# A minibinder against the polar face of a helix-turn-helix protein

A surface rich in charged and polar side chains is awkward to bind. Those groups are already well served by water, and a binder must offer a partner to each one it buries. The site on this HTH cro/C1-type domain-containing protein from Eubacteriales posed that problem, with arginines, lysines and an aspartate surrounding a small patch of valine and tyrosine.

Target sequence: METITTGKRLKALREDRGLSQSQLAKKADINSRVLQTYEQDDRDIAGAKLKTLLKVCVALECRLEDIVTDDETLALIAAYNRR

Starting minibinder, 94 residues: SNYARDVKIIAYILANPDLREELIDLLKANGVDKETIAEVYAIFDKVEAQGSVDKKIINDFIVTAGEDDKGNAAADKLINIVKKRLGVDADDNQ

Predicted starting complex, target first:
């Protein structure tokens, strides 16, 4: 049984929205190679530029916590939201 | 697919010192900041230290160039130039 990754969450959200990788890249206004690299878990999208991550979340109509998996980052998101 | 083809072209560019210099020229002409250019030079240093271009180096380049709007445009230009020089179809949209 595999641990859920940021790439797997990204793929699941994209497929749930009925978007191909090309369609998501266009909708988010990001490079399609960048999207594929993150979706394949070749790099963790939690370490992407903030603008890249936000563009993806806006295009998927999701929250940061729907994609990031790391407990420390999730705790920071929760703290930020309580402000 | 276009991704797999682009990965191979990127590997070819990074393995060729003349093409690396063309890449730097295009990054500078597009106004890419010195910090991003320094990151690209660091990628070249990794290629030289390893003696090869592996997937990690290619991924490092993809995100370094692709998450910079001006860098993305410069990289795409060179990728397409190299596709034409090698006789590979540049794009299905053409």
């Amino acid at each position: 049984m595999e641990t859920i990754t940021t790439g797997k969450r990204l793929k699941a959200l994209r497929e749930d929205r009925g978007l191909s990788q090309s369609q998501l890249a266009k909708k988010a206004d990001i490079n399609s190679r960048v999207l594929q690299t993150y979706e394949q878990d070749d790099r963790d999208i939690a370490g992407a530029k903030l603008k890249t991550l936000l563009k993806v979340c806006v295009a998927l109509e999701c929250r940061l916590e729907d994609i990031v998996t790391d407990d420390e980052t999730l705790a920071l998101i929760a703290a930020y939201n309580r402000r | 697919s276009n991704y797999a083809r682009d990965v191979k072209i990127i590997a070819y560019i990074l393995a060729n010192p003349d093409l690396r210099e063309e890449l730097i020229d295009l990054l500078k002409a597009n106004g890419v900041d010195k910090e991003t250019i320094a990151e690209v030079y660091a990628i070249f240093d990794k290629v030289e230290a390893q003696g090869s271009v592996d997937k990690k180096i290619i991924n490092d380049f993809i995100v370094t160039a692709g998450e910079d709007d001006k860098g993305n445009a410069a990289a795409d230009k060179l990728i397409n130039i190299v596709k034409k020089r090698l006789g590979v179809d540049a794009d299905d949209n053409q």

All structures and outcomes here were computed, not measured, and real binding may differ. A script chose the swaps and applied them to the template, meaning the best design so far.

In the starting model, binder helix 4 supplied most of the interface, laying I62, V63 and E67 across target V34 and Y38 and their neighbours. Helices 1 and 5 converged on target R33, which formed salt bridges with binder D6 and D76.

## Helix 4 and its flanks

The N59K/V63Y design was predicted to bind far more weakly than the starting template. Binder N59 had rested against target T37 and D42, and V63, a turn further along helix 4, against target Y38 and R43. After the swaps, the binder could not be placed with confidence. A tyrosine may have been too bulky for the valine's space, though the lysine could also have been responsible.

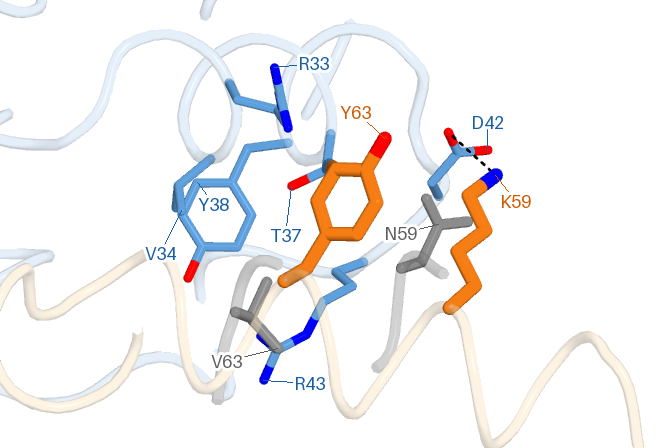
Binder swaps V63Y and N59K, with old side chains in gray, new ones in orange, and target residues including T37, Y38, D42 and R43 in blue. In every panel, a dashed line is a polar contact in that particular model; the text counts only contacts that most of the models share.

K55Y/N72R also gave much weaker predicted binding. In the template, K55 on helix 4 formed a salt bridge with target D42, and N72 on helix 5 hydrogen-bonded to target N31. The variant had no reliable docking. Tyrosine cannot supply the lysine's charge, and an arginine at 72 may have been unwelcome near target R33.

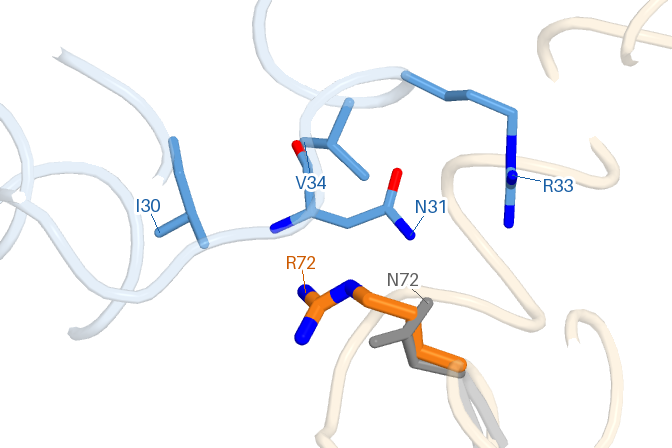
Binder N72R, overlaid on the template's pose, near target I30, N31, R33 and V34.

With E67Q/D68Q, the binder was expected to bind far more weakly. E67 on helix 4 had lain against target V34, Y38, A48, K49 and T52, hydrogen-bonding to Y38 and the backbone of K49. Binder D68, in the following loop, only grazed target K49. The amides left the binding geometry uncertain, perhaps because two negative charges had been removed beside a basic part of the target.

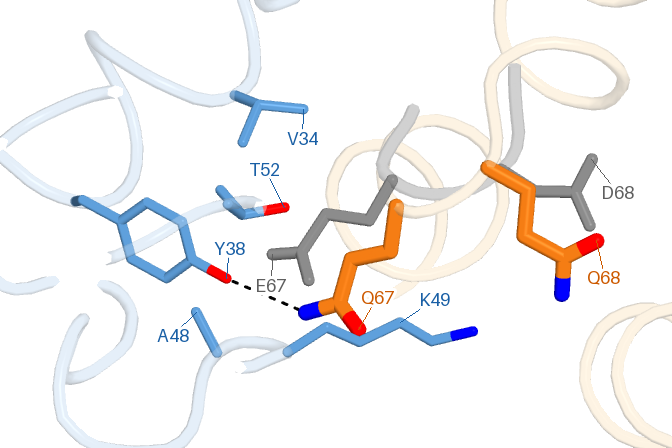
Binder E67Q and D68Q with target V34, Y38, A48, K49 and T52.

E67L/I79V was likewise predicted to bind much more weakly. Leucine kept a hydrocarbon surface at 67 but could not make the glutamate's side-chain hydrogen bonds, while I79 on helix 5 had only brushed target R33. That made E67L the likelier cause, although there was no trustworthy complex to inspect and the smaller valine might have loosened the binder's own packing.

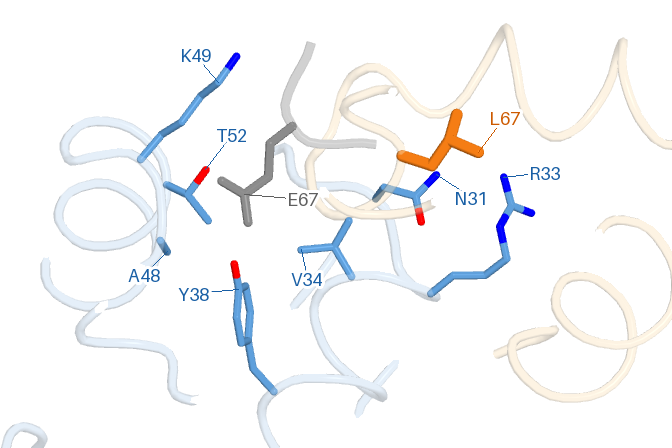
Binder E67L, superposed on the template's pose, among target residues including V34, Y38, K49 and T52.

Predicted binding was far weaker for K55Y/E67I too. These swaps removed the side chains that tied one end of helix 4 to target D42 and the other to target Y38 and K49, and no convincing arrangement replaced them. Added hydrophobic surface seemed a poor substitute for those polar pairings.

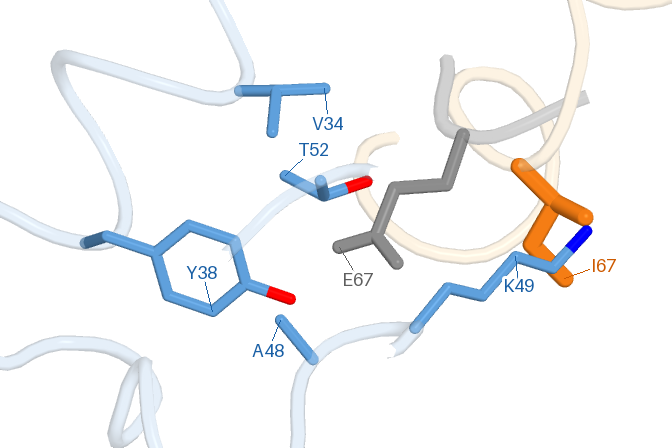
Binder E67I, laid onto the template's pose, beside target V34, Y38, A48, K49 and T52.

The I62K/V63T design was computed to bind far more weakly. Binder I62 had packed against target R33 and V34, forming with V63 the nonpolar middle of helix 4. The variant found no well-defined position. Lysine would bring a positive charge up to target R33, and threonine, though shaped like valine, adds a hydroxyl that is costly to bury without a partner. Either could have hurt.

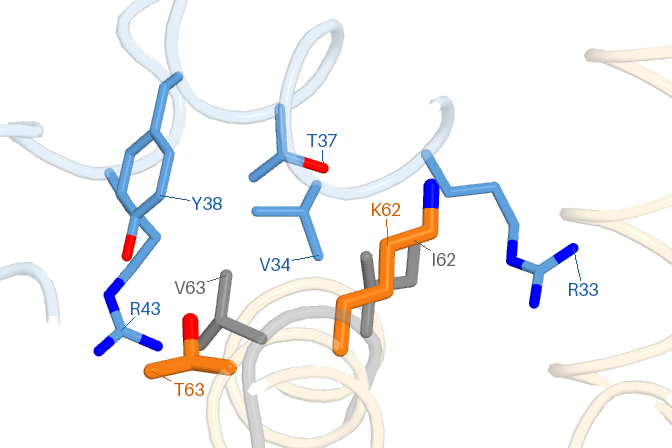
Binder V63T and I62K, overlaid on the template's pose, with target R33, V34, T37, Y38 and R43.

## The contacts around target Y38 and N31

E67D/N72Q was predicted to bind much more weakly. Both swaps kept the functional group and changed only its reach, shortening the acid that met target Y38 and K49 and lengthening the amide that met target N31. The modelled complex became unreliable, suggesting that side-chain length mattered at one or both positions.

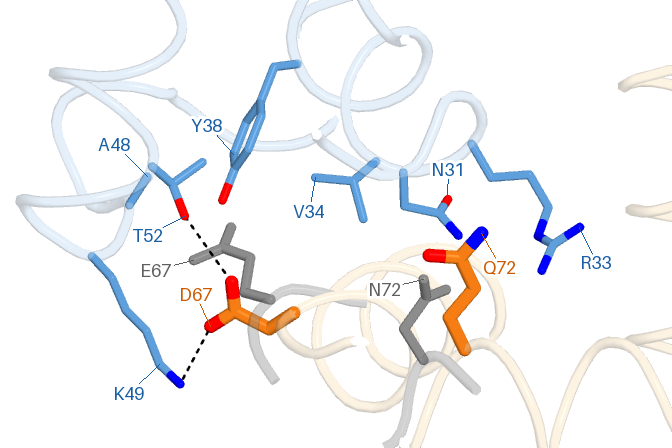
Binder E67D and N72Q with target residues including N31, Y38, K49 and T52.

For Y41K/E67D, predicted binding was weaker than the template's. Binder position 41, on helix 3, had no lasting contact with the target before or after. D67 still touched target K49 and T52 and made a hydrogen bond to T52, while binder V63 gained contact with target T37. However, the glutamate's hydrogen bonds were gone, along with its packing against target V34, Y38 and A48. Aspartate appeared too short to do the same job. The loss was smaller than with E67D/N72Q, so N72Q may have added harm there, or Y41K may have compensated here.

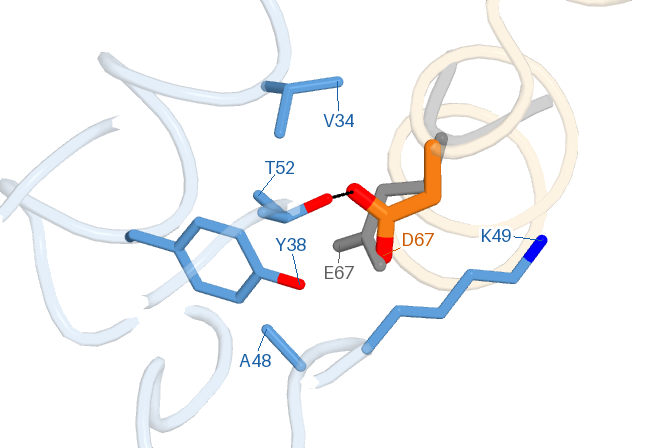
Binder E67D beside target V34, Y38, A48, K49 and T52.

## Target R33 and its surroundings

D6E/I62E was expected to bind far more weakly than the template, which was still the starting design. Binder D6 on helix 1 and I62 on helix 4 had both lain against target R33, with D6 supplying a salt bridge. Another acid near an arginine might look attractive, but no dependable docking emerged. Glutamate at 62 probably suited target V34 poorly, and the longer acid at 6 may have been misaligned.

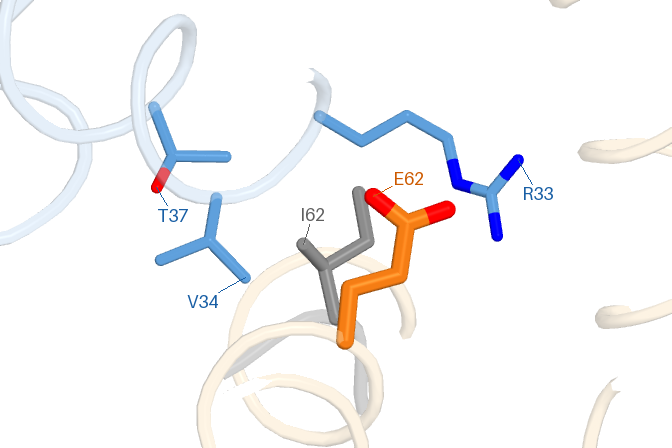
Binder I62E with target R33, V34 and T37.

Combining E67N/N72Y made predicted binding much weaker. Asparagine lacked both the charge and the reach of the glutamate that had engaged target Y38 and K49, and tyrosine put a large ring where a small amide had met target N31. With the binder's placement in doubt, the two effects could not be separated.

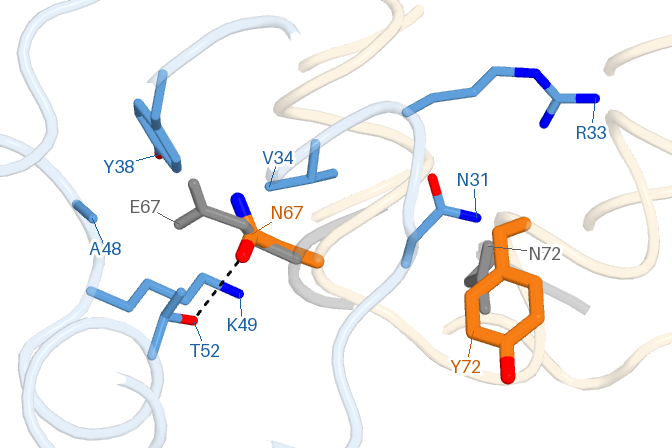
Binder E67N and N72Y among target residues including N31, R33, Y38 and K49.

The D6Y/E67Y design was also predicted to bind far more weakly. It gave up an acid paired with target R33 and the acid bonded to target Y38 and K49, and yielded no credible complex. Tyrosine can stack against arginine or another ring, but any such gain apparently fell short of what the carboxylates had provided.

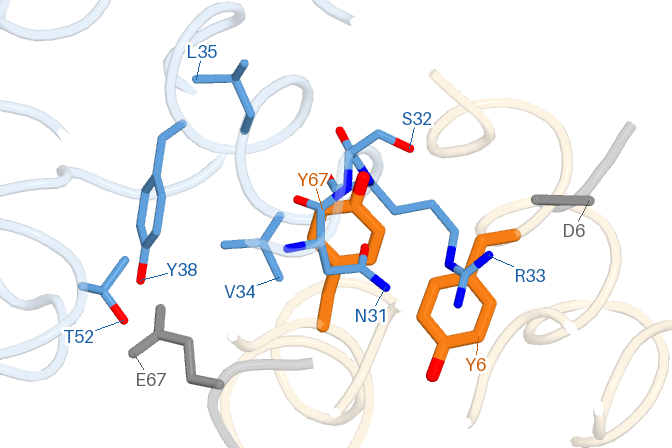
Binder E67Y and D6Y, superposed on the template's pose, with target residues including R33, V34, Y38 and T52.

N72D/A73K was predicted to bind more tightly and became the template. On helix 5, D72 kept the asparagine's packing and hydrogen bond with target N31, while position 73 made no stable target contact as either residue. Aspartate has nearly the shape of asparagine, and its charge may have suited nearby target R33, though no new salt bridge appeared. The lysine could also have helped within the binder, so neither swap could take the credit alone.

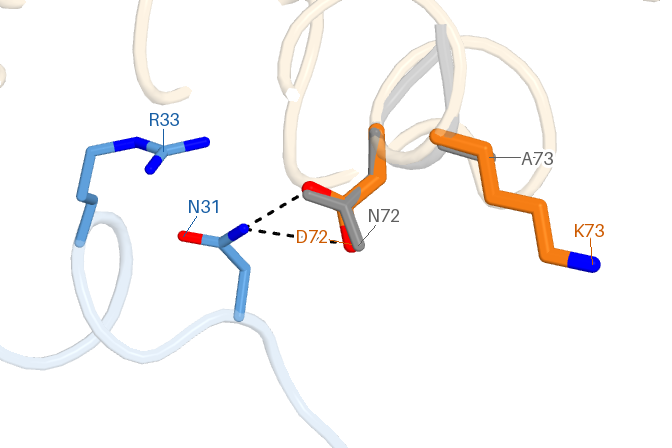
Binder N72D and A73K with target N31 and R33.

## The edge at target T37 and D42

Against this new template, D6F/N59T gave far weaker predicted binding. Phenylalanine removed the salt bridge from binder position 6 to target R33, and threonine put a branched side chain where N59 had met target T37 and D42. The binder no longer settled into a clear position. Losing D6 was a plausible cause, consistent with the earlier designs that replaced it, but it was never changed alone.

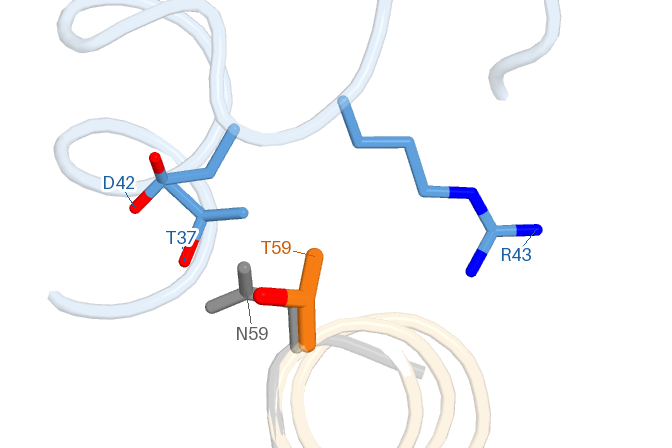
Binder N59T beside target T37, D42 and R43.

Q50E/N59S was computed to bind more tightly, and both swaps were carried forward. Position 50 on helix 3 had no persistent target contact in either form, and S59 only skimmed target T37, D42 and R43, where asparagine had packed against the first two. The contacts did not explain the gain. A smaller residue may have let helix 4 sit more comfortably, or the added negative charge may have favored this basic site from a distance.

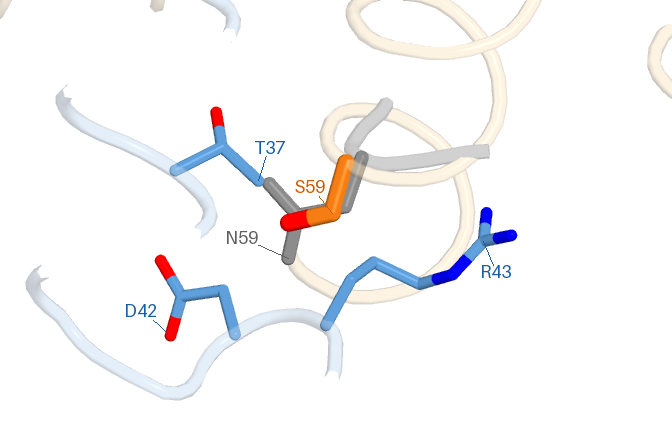
Binder N59S beside target T37, D42 and R43.

## The scaffold behind the interface

With K46A/D89P, predicted binding was tighter again, and this design became the template. Neither position 46 on helix 3 nor position 89 in the C-terminal loop engaged the target steadily, before or after. Elsewhere, binder D69 gained a salt bridge to target K51. The swaps may have subtly shifted the binder, since alanine favors helices and proline stiffens loops, but the link to that new bridge was unclear.

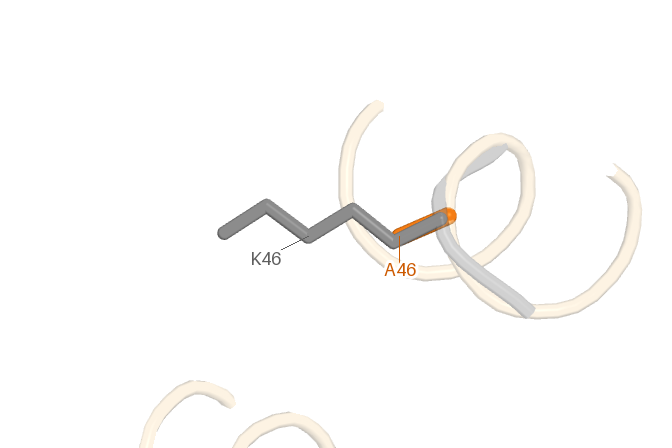
Binder K46A, with no target residue near enough to be drawn.

A75G/A90P was predicted to bind more weakly and was not kept. Position 75 on helix 5 and position 90 in the terminal loop made no sustained target contact in either design, so the interface offered no explanation. Glycine may have destabilized the helix carrying binder D72 and D76, or a second consecutive proline may have constrained the tail unfavorably.

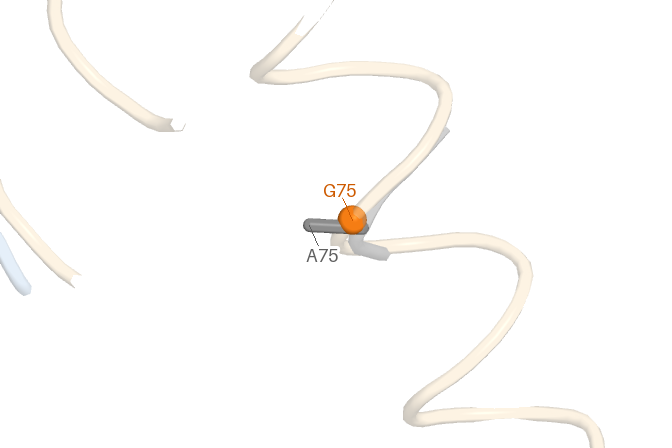
Binder A75G, with no target residue close enough to show.

## The interface as a whole

The best design carried K46A/Q50E/N59S/N72D/A73K/D89P. It was predicted to bind far more tightly than the starting design, and its interface was modelled with confidence.

Final sequence: SNYARDVKIIAYILANPDLREELIDLLKANGVDKETIAEVYAIFDAVEAEGSVDKKIISDFIVTAGEDDKGDKAADKLINIVKKRLGVPADDNQ

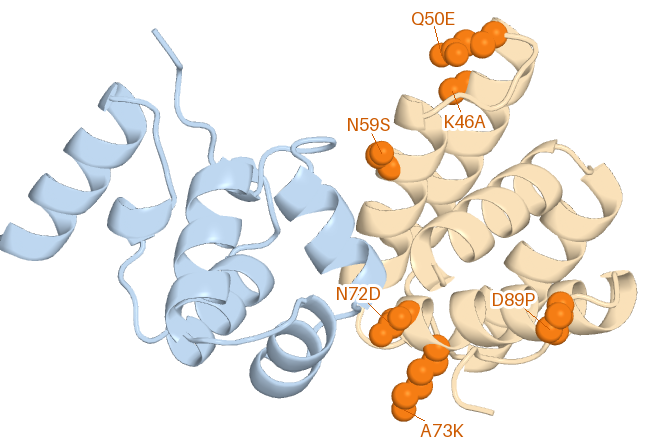
The whole final complex, with the target in pale blue, the binder in pale orange and the side chains that differ from the start as orange spheres.

The predictions favored a compact nonpolar centre surrounded by well-matched polar groups, although swaps always came in pairs and each position's preference remains an inference. At the centre, binder I62 covered target R33 and V34, and binder V63 covered target T37, Y38 and R43. Position 67 appeared to need glutamate, with the length and hydrogen-bond acceptors to engage target Y38 and the K49 backbone. Target R33 was held by the two aspartates at binder 6 and 76 and by binder Y3, which also hydrogen-bonded to target T37.

Around the rim, the favored design paired binder K55 with target D42, binder D60 with target R43, and binder D69 with target K51. It offered target N31 a short acceptor at binder 72, best seen with aspartate, and had a small serine at binder 59. The predictions argued against charged or bulky residues in the nonpolar centre, longer side chains at 72, and any replacement of binder D6 or E67, even by the other acid. They favored keeping those anchors and confining changes to the rim and scaffold, where the swaps that were kept left the core contacts largely intact.